# Substitutions in an antibody Fv against cold shock-like protein CspD

The starting design was an antibody Fv modelled against the strands and neighbouring loops of cold shock-like protein CspD. Every structure, gain, loss and neutral result described here was computed rather than measured.

Target sequence: MATGIVKWFNNAKGYGFVTPDDGDQDVFVHFSAIEMDGYRTLKEGQRVEFEVEQGPKGLHAQNLHAATPAM

Starting design: VH: QVQLVQSGAEVKKPGASVKVSCKASGYTNTYSEGHWVRQAPGQGLEWVGWILDDYGFIFYAQKFRGRVTMTRDTSISTAYMELSRLRSDDTAVYYCARELISSGSESESLYPWGRGTLVTVSS VL: QAVLTQPPSVSGAPGQRVTISCTGSSSNIEADSNFHWYQQLPGTAPKLLIYENNKRASGVPDRFSGSKSGTSASLAITGLQAEDEADYYCQSVLRYGMTDVFGGGTQLTVL

Predicted structure:
């Protein structure tokens, strides 16, 4: 389980990137990985929790959901 | 660097279908959109649609909805565009192109491009 | 009706500056949309020239530059050379969609 901040997300195309708090590589996010009731969208700067998987084209997120800001 | 190799020229009759292929070769380490763009003789570029390579999500230009199908076979790094119910004004060079996806910013630009596939529709 | 309007042709002498306009409308193009430019030499595929309004693609000489004003864009070529004779297309994205759109193209003739 990782935490991070949405770097950018194109809501029309349904994908973007998050920057992990403890990682040095941005993580690709497709809307199908977002675990939310209702509309699956993200905003730049939103805090999220997610699982990181290594794919052939780089890191991608799974089971992504909103998180509270770090204290 | 990615190079796009397209299938050869096709001659079709009105009412038939055509399926054009676009094989990516060379190195790539990023996600991308596969785009199709056509150009009728002596005319400008006309966007057909895109597919998000690894996820298979697709968007078609309104003009082509109902006649175009884009697919891919990720095991051989090949994208396909099939256009059905062909008519003479579908005669064009059909290009595949990529939009490379970067974490730095959205680009929406098309690079690289294939050399094109001429599809001729005549009786 | 064209969403992005380009002049059908422009011309210039070697060494001169030419510009190619790409006019959109707020009804079709978002004010914050990016514009991209492609060069197409005769008998070849288009080649990315300018991306994200004003950034040159790799290998593109700095005599090519791009700019944006609202829903319109401009390509400038200074120090015009014979090899610049080509067709030029602008591209952007339609309002509220994921649909790419190209301008009608501009044929540049070097006199």

Binder residues carry H: for the heavy chain or L: for the light chain, and residues without a prefix belong to CspD. Numbering is sequential along each chain.

The heavy chain made most of the interface. H:Tyr31 in CDR-H1, H:Leu52 and H:Tyr55 in CDR-H2, and H:Ile101, H:Ser103 and H:Glu106 in CDR-H3 covered an aromatic surface formed by the target's Trp8, Tyr15, Phe17, Phe28 and His30. Lysines in the target's loops met acidic partners: Lys13 paired with H:Glu33 and H:Glu99, and Lys57 with H:Asp53 and H:Asp54. Each candidate was made from the running best and compared with it.

## 1. L:Asp100→Tyr

L:Asp100→Tyr made predicted binding stronger. The aspartate in CDR-L3 had no consistent contact with the target, whereas the tyrosine lay against Lys13 and hydrogen-bonded to it. Its longer reach probably helped, offering a ring for the lysine's hydrocarbon stem and a hydroxyl for polar contact. The substitution was carried forward.

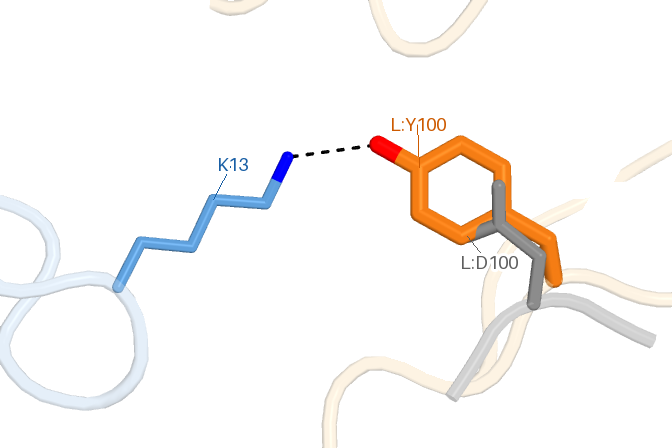
L:Asp100→Tyr beside Lys13, with the old side chain in gray, the new one in orange and the target in blue. Only one of the repeated predictions is pictured each time, with dashes for its possible hydrogen bonds; some don't hold up in repeat predictions, and the text doesn't count them.

## 2. H:Tyr31→Met

Under H:Tyr31→Met, modelled binding to the target was severely impaired. The tyrosine had rested against Phe28 and Lys57, and without it the binder could not be placed reliably. A flexible methionine may be a poor replacement for a flat ring that serves both an aromatic neighbour and a lysine.

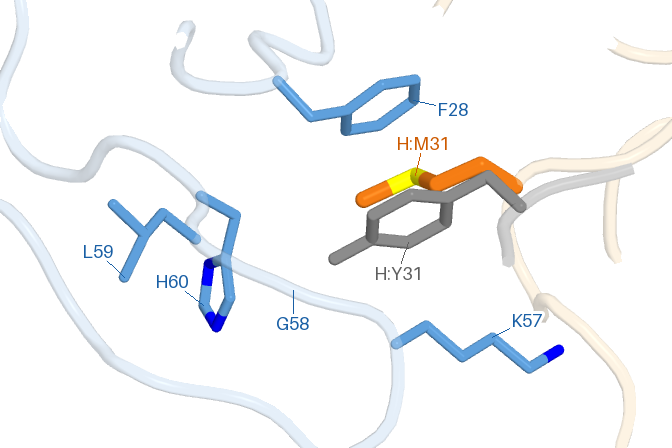
H:Tyr31→Met laid onto the earlier pose, near Phe28, Lys57 and His60.

## 3. H:Tyr55→Leu

With H:Tyr55→Leu in place, the binder was predicted to bind worse. Leucine still touched Phe28 and His30, as the tyrosine had, so the contact partners alone did not explain the loss. A ring may fit these aromatic residues better than a branched side chain does. The tyrosine stayed.

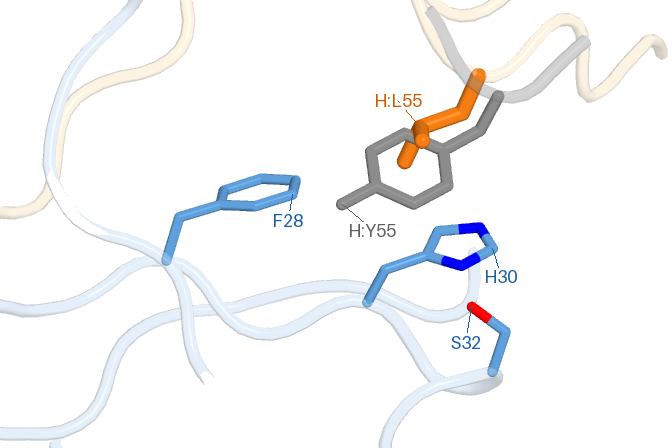
H:Tyr55→Leu with the target's Phe28, His30 and Ser32.

## 4. H:Leu52→Ser/H:Asp54→Leu

Once H:Leu52→Ser/H:Asp54→Leu was made, the binder was expected to grip far more loosely than the running best. In CDR-H2, H:Leu52 had covered Tyr15 and H:Asp54 had formed a salt bridge with Lys57. No dependable pose emerged. The pair removed both hydrophobic surface and a complementary charge, and either loss could have been responsible.

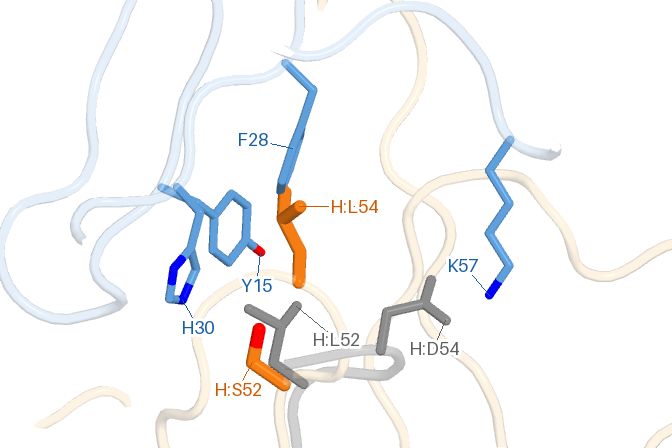
H:Leu52→Ser/H:Asp54→Leu overlaid on the earlier pose, with Tyr15, Phe28, His30 and Lys57.

## 5. H:Asp54→Thr/H:Phe57→Leu

The mutant H:Asp54→Thr/H:Phe57→Leu was classed as strongly affinity-reducing in the prediction. Its position on the target was uncertain. Threonine could not reproduce the salt bridge to Lys57, and leucine replaced a CDR-H2 ring that had leaned on Lys13 and Phe31. Loss of H:Asp54 was shared with candidate 4, which suggested a role for that charge without isolating it.

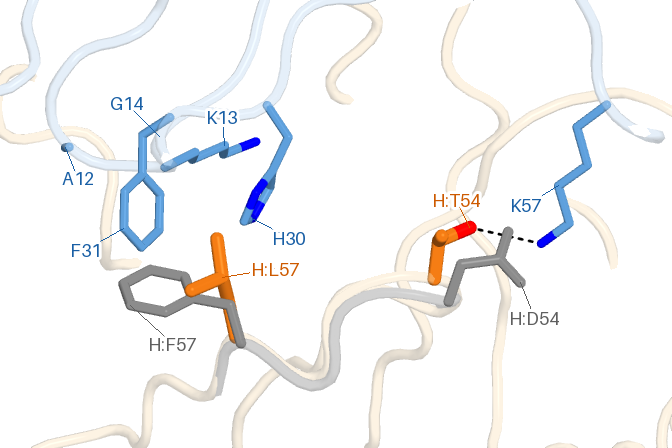
H:Asp54→Thr/H:Phe57→Leu among target residues including Lys13, His30, Phe31 and Lys57.

## 6. H:Thr30→Gln

H:Thr30→Gln made computed binding much weaker. This CDR-H1 threonine had only grazed Lys57, yet the variant had no trustworthy placement. Direct contacts did not account for so large an effect. The short, branched threonine may have helped shape the loop that presented H:Tyr31.

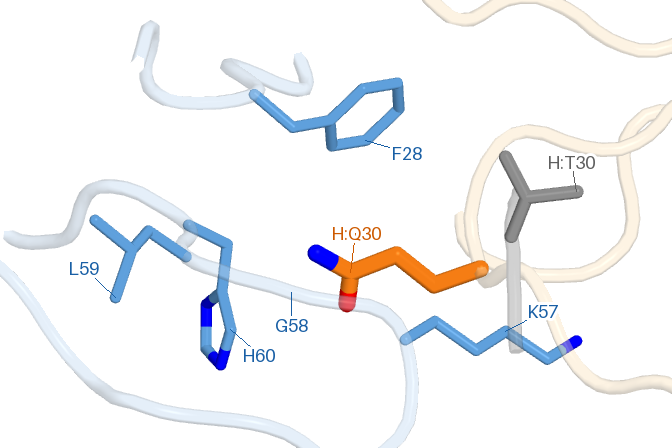
H:Thr30→Gln superimposed on the earlier pose, near Phe28, Lys57 and Gly58.

## 7. H:Tyr31→Met/H:Leu52→Met

Predicted binding under H:Tyr31→Met/H:Leu52→Met was greatly impaired. The original residues had covered Phe28, Lys57 and Tyr15, and the variant's contacts could not be assigned with confidence. Methionine at H:31 had been enough for a large loss in candidate 2. The second methionine did not rescue it, and its own effect remained unknown.

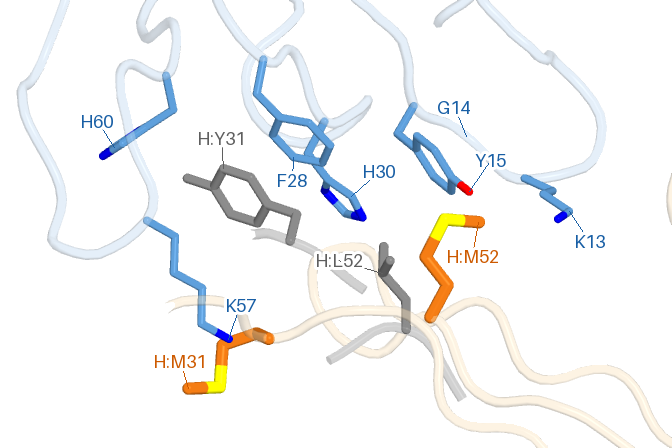
H:Tyr31→Met/H:Leu52→Met laid onto the earlier pose, near Tyr15, Phe28 and Lys57.

## 8. H:Ser103→Trp

With H:Ser103→Trp in place, the modelled binder bound far worse. The CDR-H3 serine had sat against Phe17 and Asp26, hydrogen-bonding to Asp26 and making backbone hydrogen bonds to Lys7 and Trp8. The variant found no convincing pose. Backbone bonding requires a close approach, which probably left no room for an indole ring.

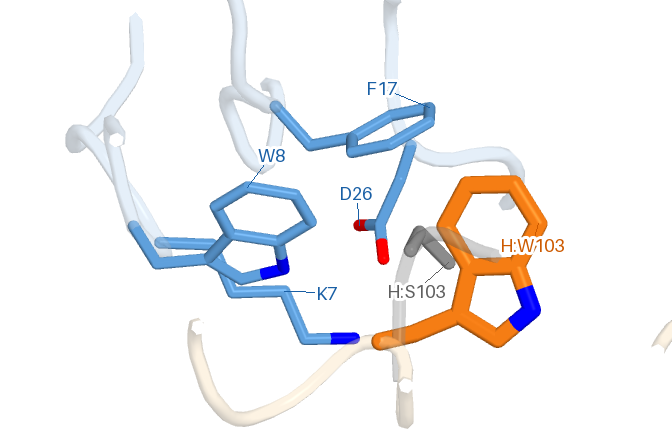
H:Ser103→Trp with the target's Lys7, Trp8, Phe17 and Asp26.

## 9. H:Asp53→Ala/H:Ile101→Gly

After H:Asp53→Ala/H:Ile101→Gly, the predicted grip was much looser than that of the running best. Alanine removed a charge that had paired with Lys57, while glycine removed the side chain covering Tyr15 and Phe17 and may have made CDR-H3 more flexible. The complex was poorly defined, and the two effects could not be separated.

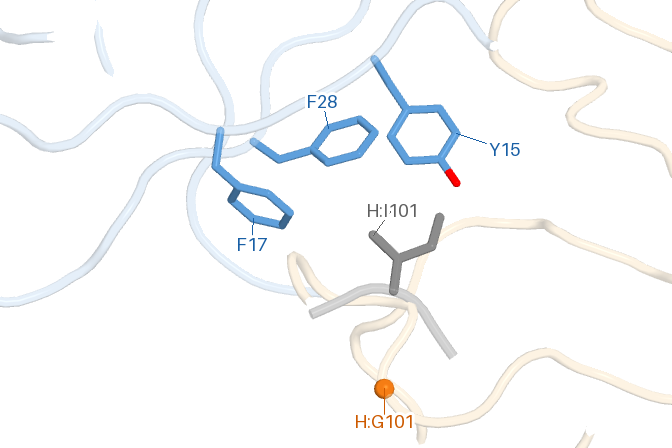
H:Ile101→Gly overlaid on the earlier pose, with Tyr15, Phe17 and Phe28.

## 10. H:Ser102→Leu/H:Ser103→Ile

The computed classification of H:Ser102→Leu/H:Ser103→Ile was strongly affinity-reducing. H:Ser102 had lightly brushed Trp8 and Phe17, beside the close hydrogen bonding of H:Ser103. No reliable arrangement was obtained. Hydrophobic side chains often suit aromatic surfaces, but here their bulk may have held the loop away from the target strand.

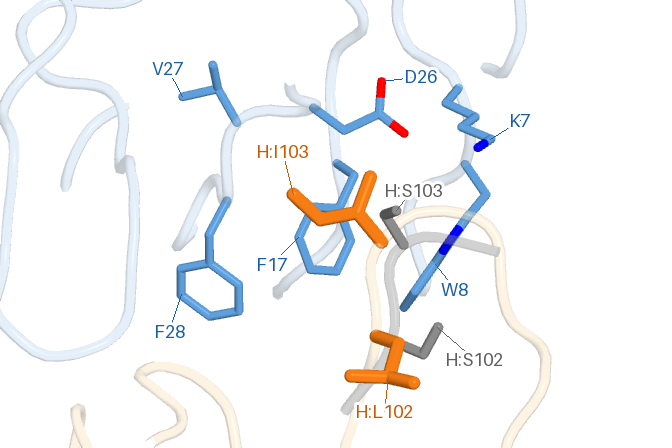
H:Ser102→Leu/H:Ser103→Ile superimposed on the earlier pose, near Lys7, Trp8, Phe17 and Asp26.

## 11. H:Thr30→Asp/H:Gly104→Trp

H:Thr30→Asp/H:Gly104→Trp made predicted binding weaker. Both positions stayed marginal, H:30 near Lys57 and H:104 near Lys7 and Trp8. The new acid gained no salt bridge and the new ring no substantial packing. The contacts left the decline unexplained, although either substitution could have strained its loop. Candidate 1 remained the running best.

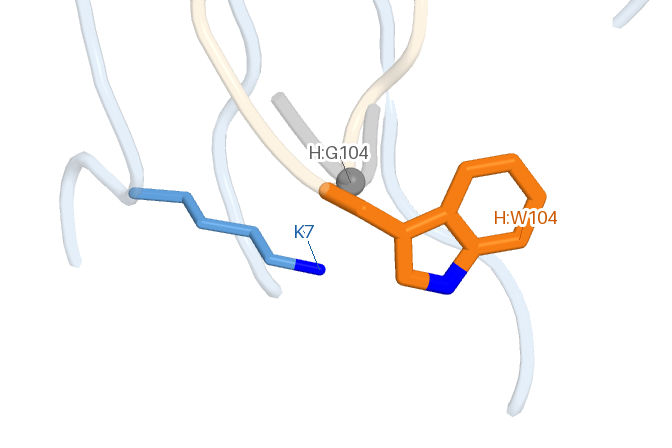
H:Gly104→Trp beside the target's Lys7.

## 12. H:Asn29→Trp

Computed binding under H:Asn29→Trp was sharply impaired. The asparagine had only skimmed Pro56 and Lys57, and the variant could not be positioned with confidence. There was little direct contact to lose, so crowding or a change in the shape of CDR-H1 seemed the likelier cause.

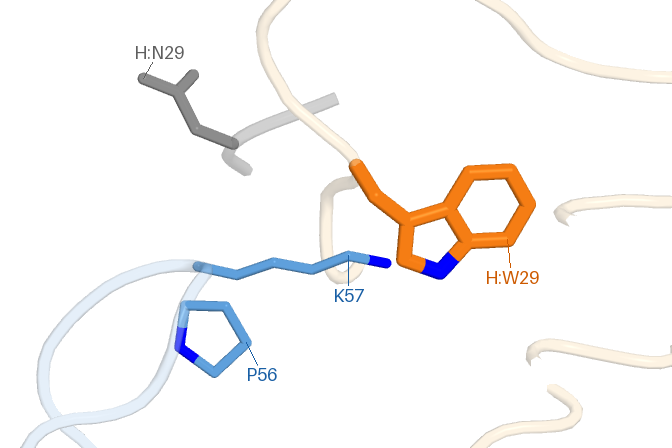
H:Asn29→Trp laid onto the earlier pose, beside Pro56 and Lys57.

## 13. H:Tyr55→Phe/H:Glu106→Ser

Carrying H:Tyr55→Phe/H:Glu106→Ser, the binder was predicted to bind much worse. Phenylalanine kept the ring that had met Phe28 and His30 but lacked the hydroxyl. Serine shortened a CDR-H3 side chain that had lain along Trp8 and Asn10 and hydrogen-bonded to the latter. The pose was unresolved, and either substitution might have caused the loss.

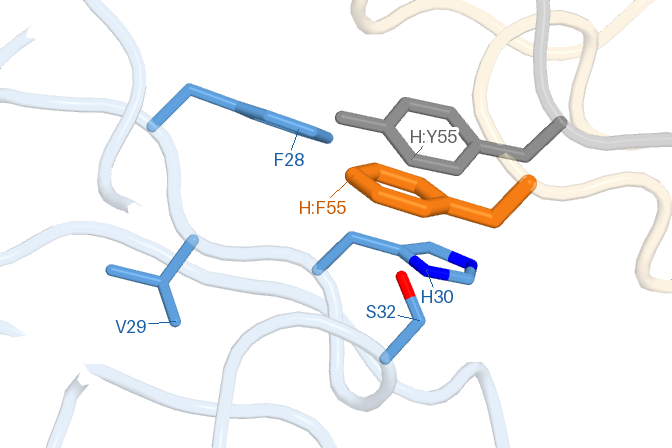
H:Tyr55→Phe overlaid on the earlier pose, with Phe28, Val29, His30 and Ser32.

## 14. H:Phe57→Asp

Once H:Phe57→Asp was made, the binder was expected to grip far more tightly than the running best. This CDR-H2 position gave up its packing against Lys13 and Phe31 and gained a hydrogen bond to His30. A carboxylate is a good acceptor for a histidine ring's NH, and that pairing apparently suited the site better than hydrophobic cover. The substitution joined L:Tyr100 in the running best.

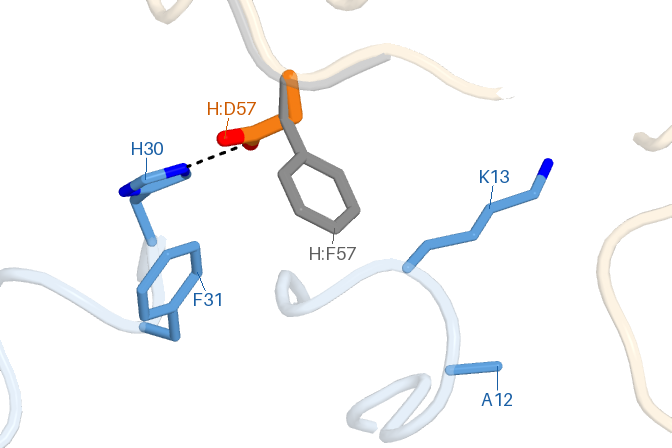
H:Phe57→Asp with the target's Ala12, Lys13, His30 and Phe31.

## 15. H:Ser102→Met

The mutant H:Ser102→Met was classed as roughly affinity-neutral in the prediction. Like serine, methionine made only glancing contact with Trp8 and Phe17, and it was not kept. Tolerance of a longer side chain here hinted that H:103 had been the sensitive position in candidate 10, though the substitution and background differed.

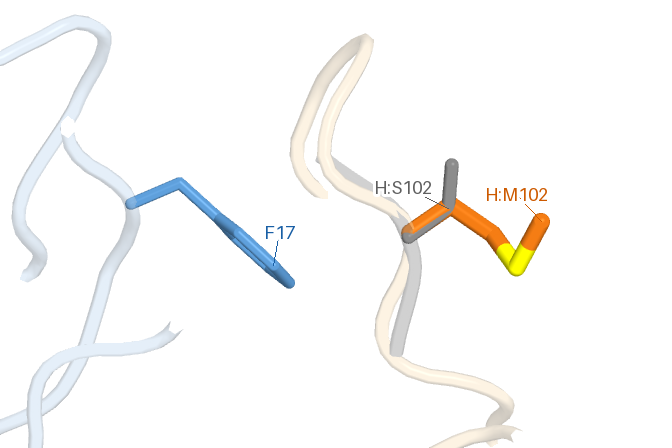
H:Ser102→Met beside the target's Phe17.

## 16. H:Glu99→Asn/L:Tyr96→Asp

H:Glu99→Asn/L:Tyr96→Asp made modelled binding stronger. In CDR-H3, H:99 lost its salt bridge to Lys13 and only brushed Lys13 and Tyr15. In CDR-L3, L:96 hardly met Ala12 before or after.

The new contacts appeared elsewhere: H:Ile101 reached Trp8, and H:Glu108 formed a hydrogen bond to Asn10 and a salt bridge with Lys13. CDR-H3 may have settled differently, letting another glutamate serve the lysine. Neither substitution could be credited alone, and both were carried forward.

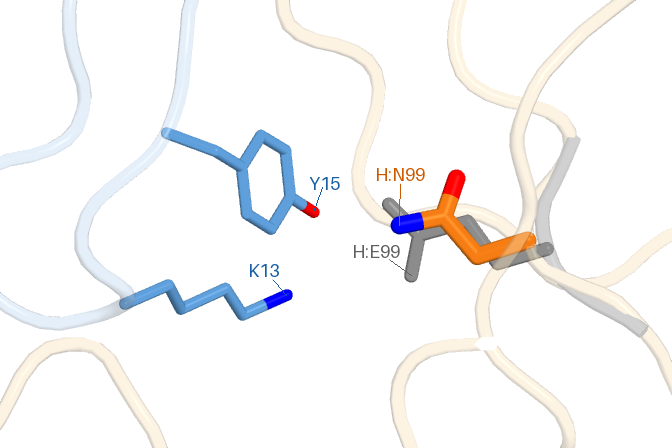
H:Glu99→Asn with the target's Lys13 and Tyr15.

## 17. H:Ser103→Ala

Predicted binding under H:Ser103→Ala was essentially preserved. Alanine kept the backbone hydrogen bond to Trp8 and the fit against Phe17 and Asp26, but lost the hydrogen bonds to Lys7 and Asp26. Taken with candidates 8 and 10, this suggested that small size mattered more than the hydroxyl. The running best retained serine.

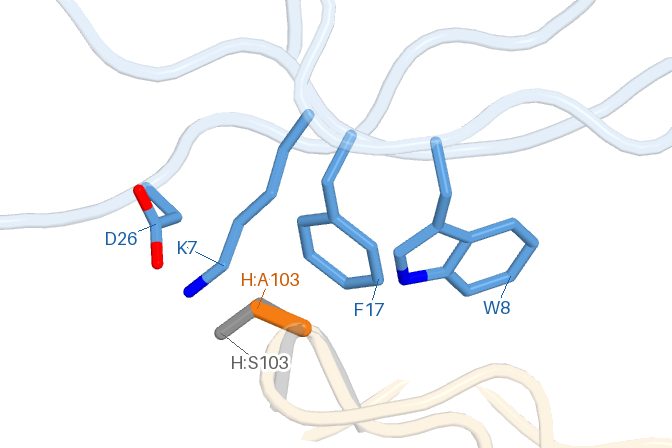
H:Ser103→Ala with the target's Lys7, Trp8, Phe17 and Asp26.

## 18. L:Tyr100→Asp

With L:Tyr100→Asp in place, the binder was predicted to bind about as well as the running best. Reversing the first substitution removed its hydrogen bond to Lys13, and the bond between H:Glu108 and Asn10 also disappeared. The contacts did not explain why this cost so little, though the intervening substitutions may have made the tyrosine less important. The reversal was not adopted.

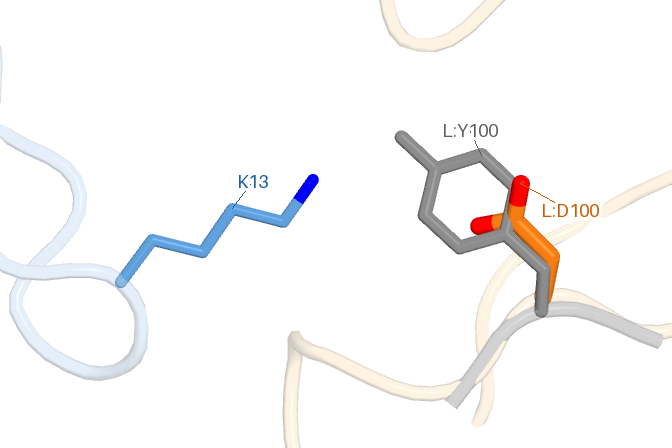
L:Tyr100→Asp beside the target's Lys13.

## The overall best

Candidate 16 was the overall best, carrying H:Phe57→Asp/H:Glu99→Asn/L:Tyr96→Asp/L:Asp100→Tyr. Its predicted binding was far better than that of the starting design, and its interface was modelled with confidence.

Final design: VH: QVQLVQSGAEVKKPGASVKVSCKASGYTNTYSEGHWVRQAPGQGLEWVGWILDDYGDIFYAQKFRGRVTMTRDTSISTAYMELSRLRSDDTAVYYCARNLISSGSESESLYPWGRGTLVTVSS VL: QAVLTQPPSVSGAPGQRVTISCTGSSSNIEADSNFHWYQQLPGTAPKLLIYENNKRASGVPDRFSGSKSGTSASLAITGLQAEDEADYYCQSVLRDGMTYVFGGGTQLTVL

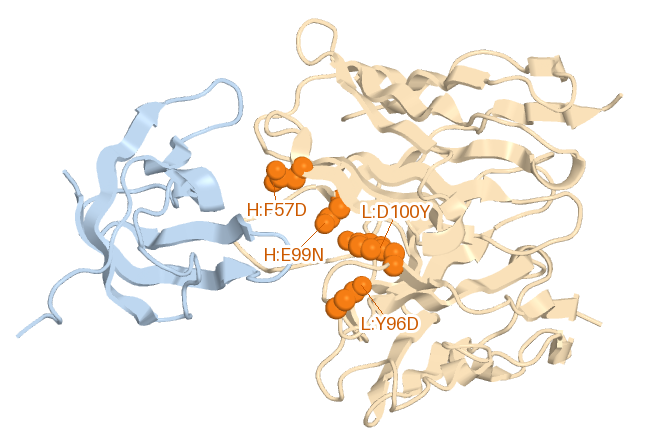
The whole final complex, with CspD in pale blue, the binder in pale orange and the side chains that differ from the start as orange spheres.

## What CspD wanted from a binder

The predictions favored close cover of the target's aromatic strands. Tyrosine outperformed methionine at H:31 and leucine at H:55, both beside Phe28. Hydrophobic H:Leu52 and H:Ile101 covered Tyr15, with the latter extending to Trp8 and Phe17, although neither was varied alone. At H:103, a small residue, serine or alanine, allowed backbone hydrogen bonding to Trp8.

Around that core, the favored designs offered acidic partners. Aspartate at H:57, facing His30, gave the clearest gain from a single substitution. H:Asp53 and H:Asp54 paired with Lys57, H:Glu33 and H:Glu108 paired with Lys13, and H:Glu106 bonded to Asn10. H:Asn99 and L:Asp96 were favored as a pair, while L:Tyr100 helped initially and was dispensable later.

The predictions argued against bulk at H:103, non-aromatic replacements for H:Tyr31 or H:Tyr55, and combinations that removed an acid facing Lys57. They also favored leaving H:Asn29 and H:Thr30 as they were, since light contact with the target did not make a position safe to change.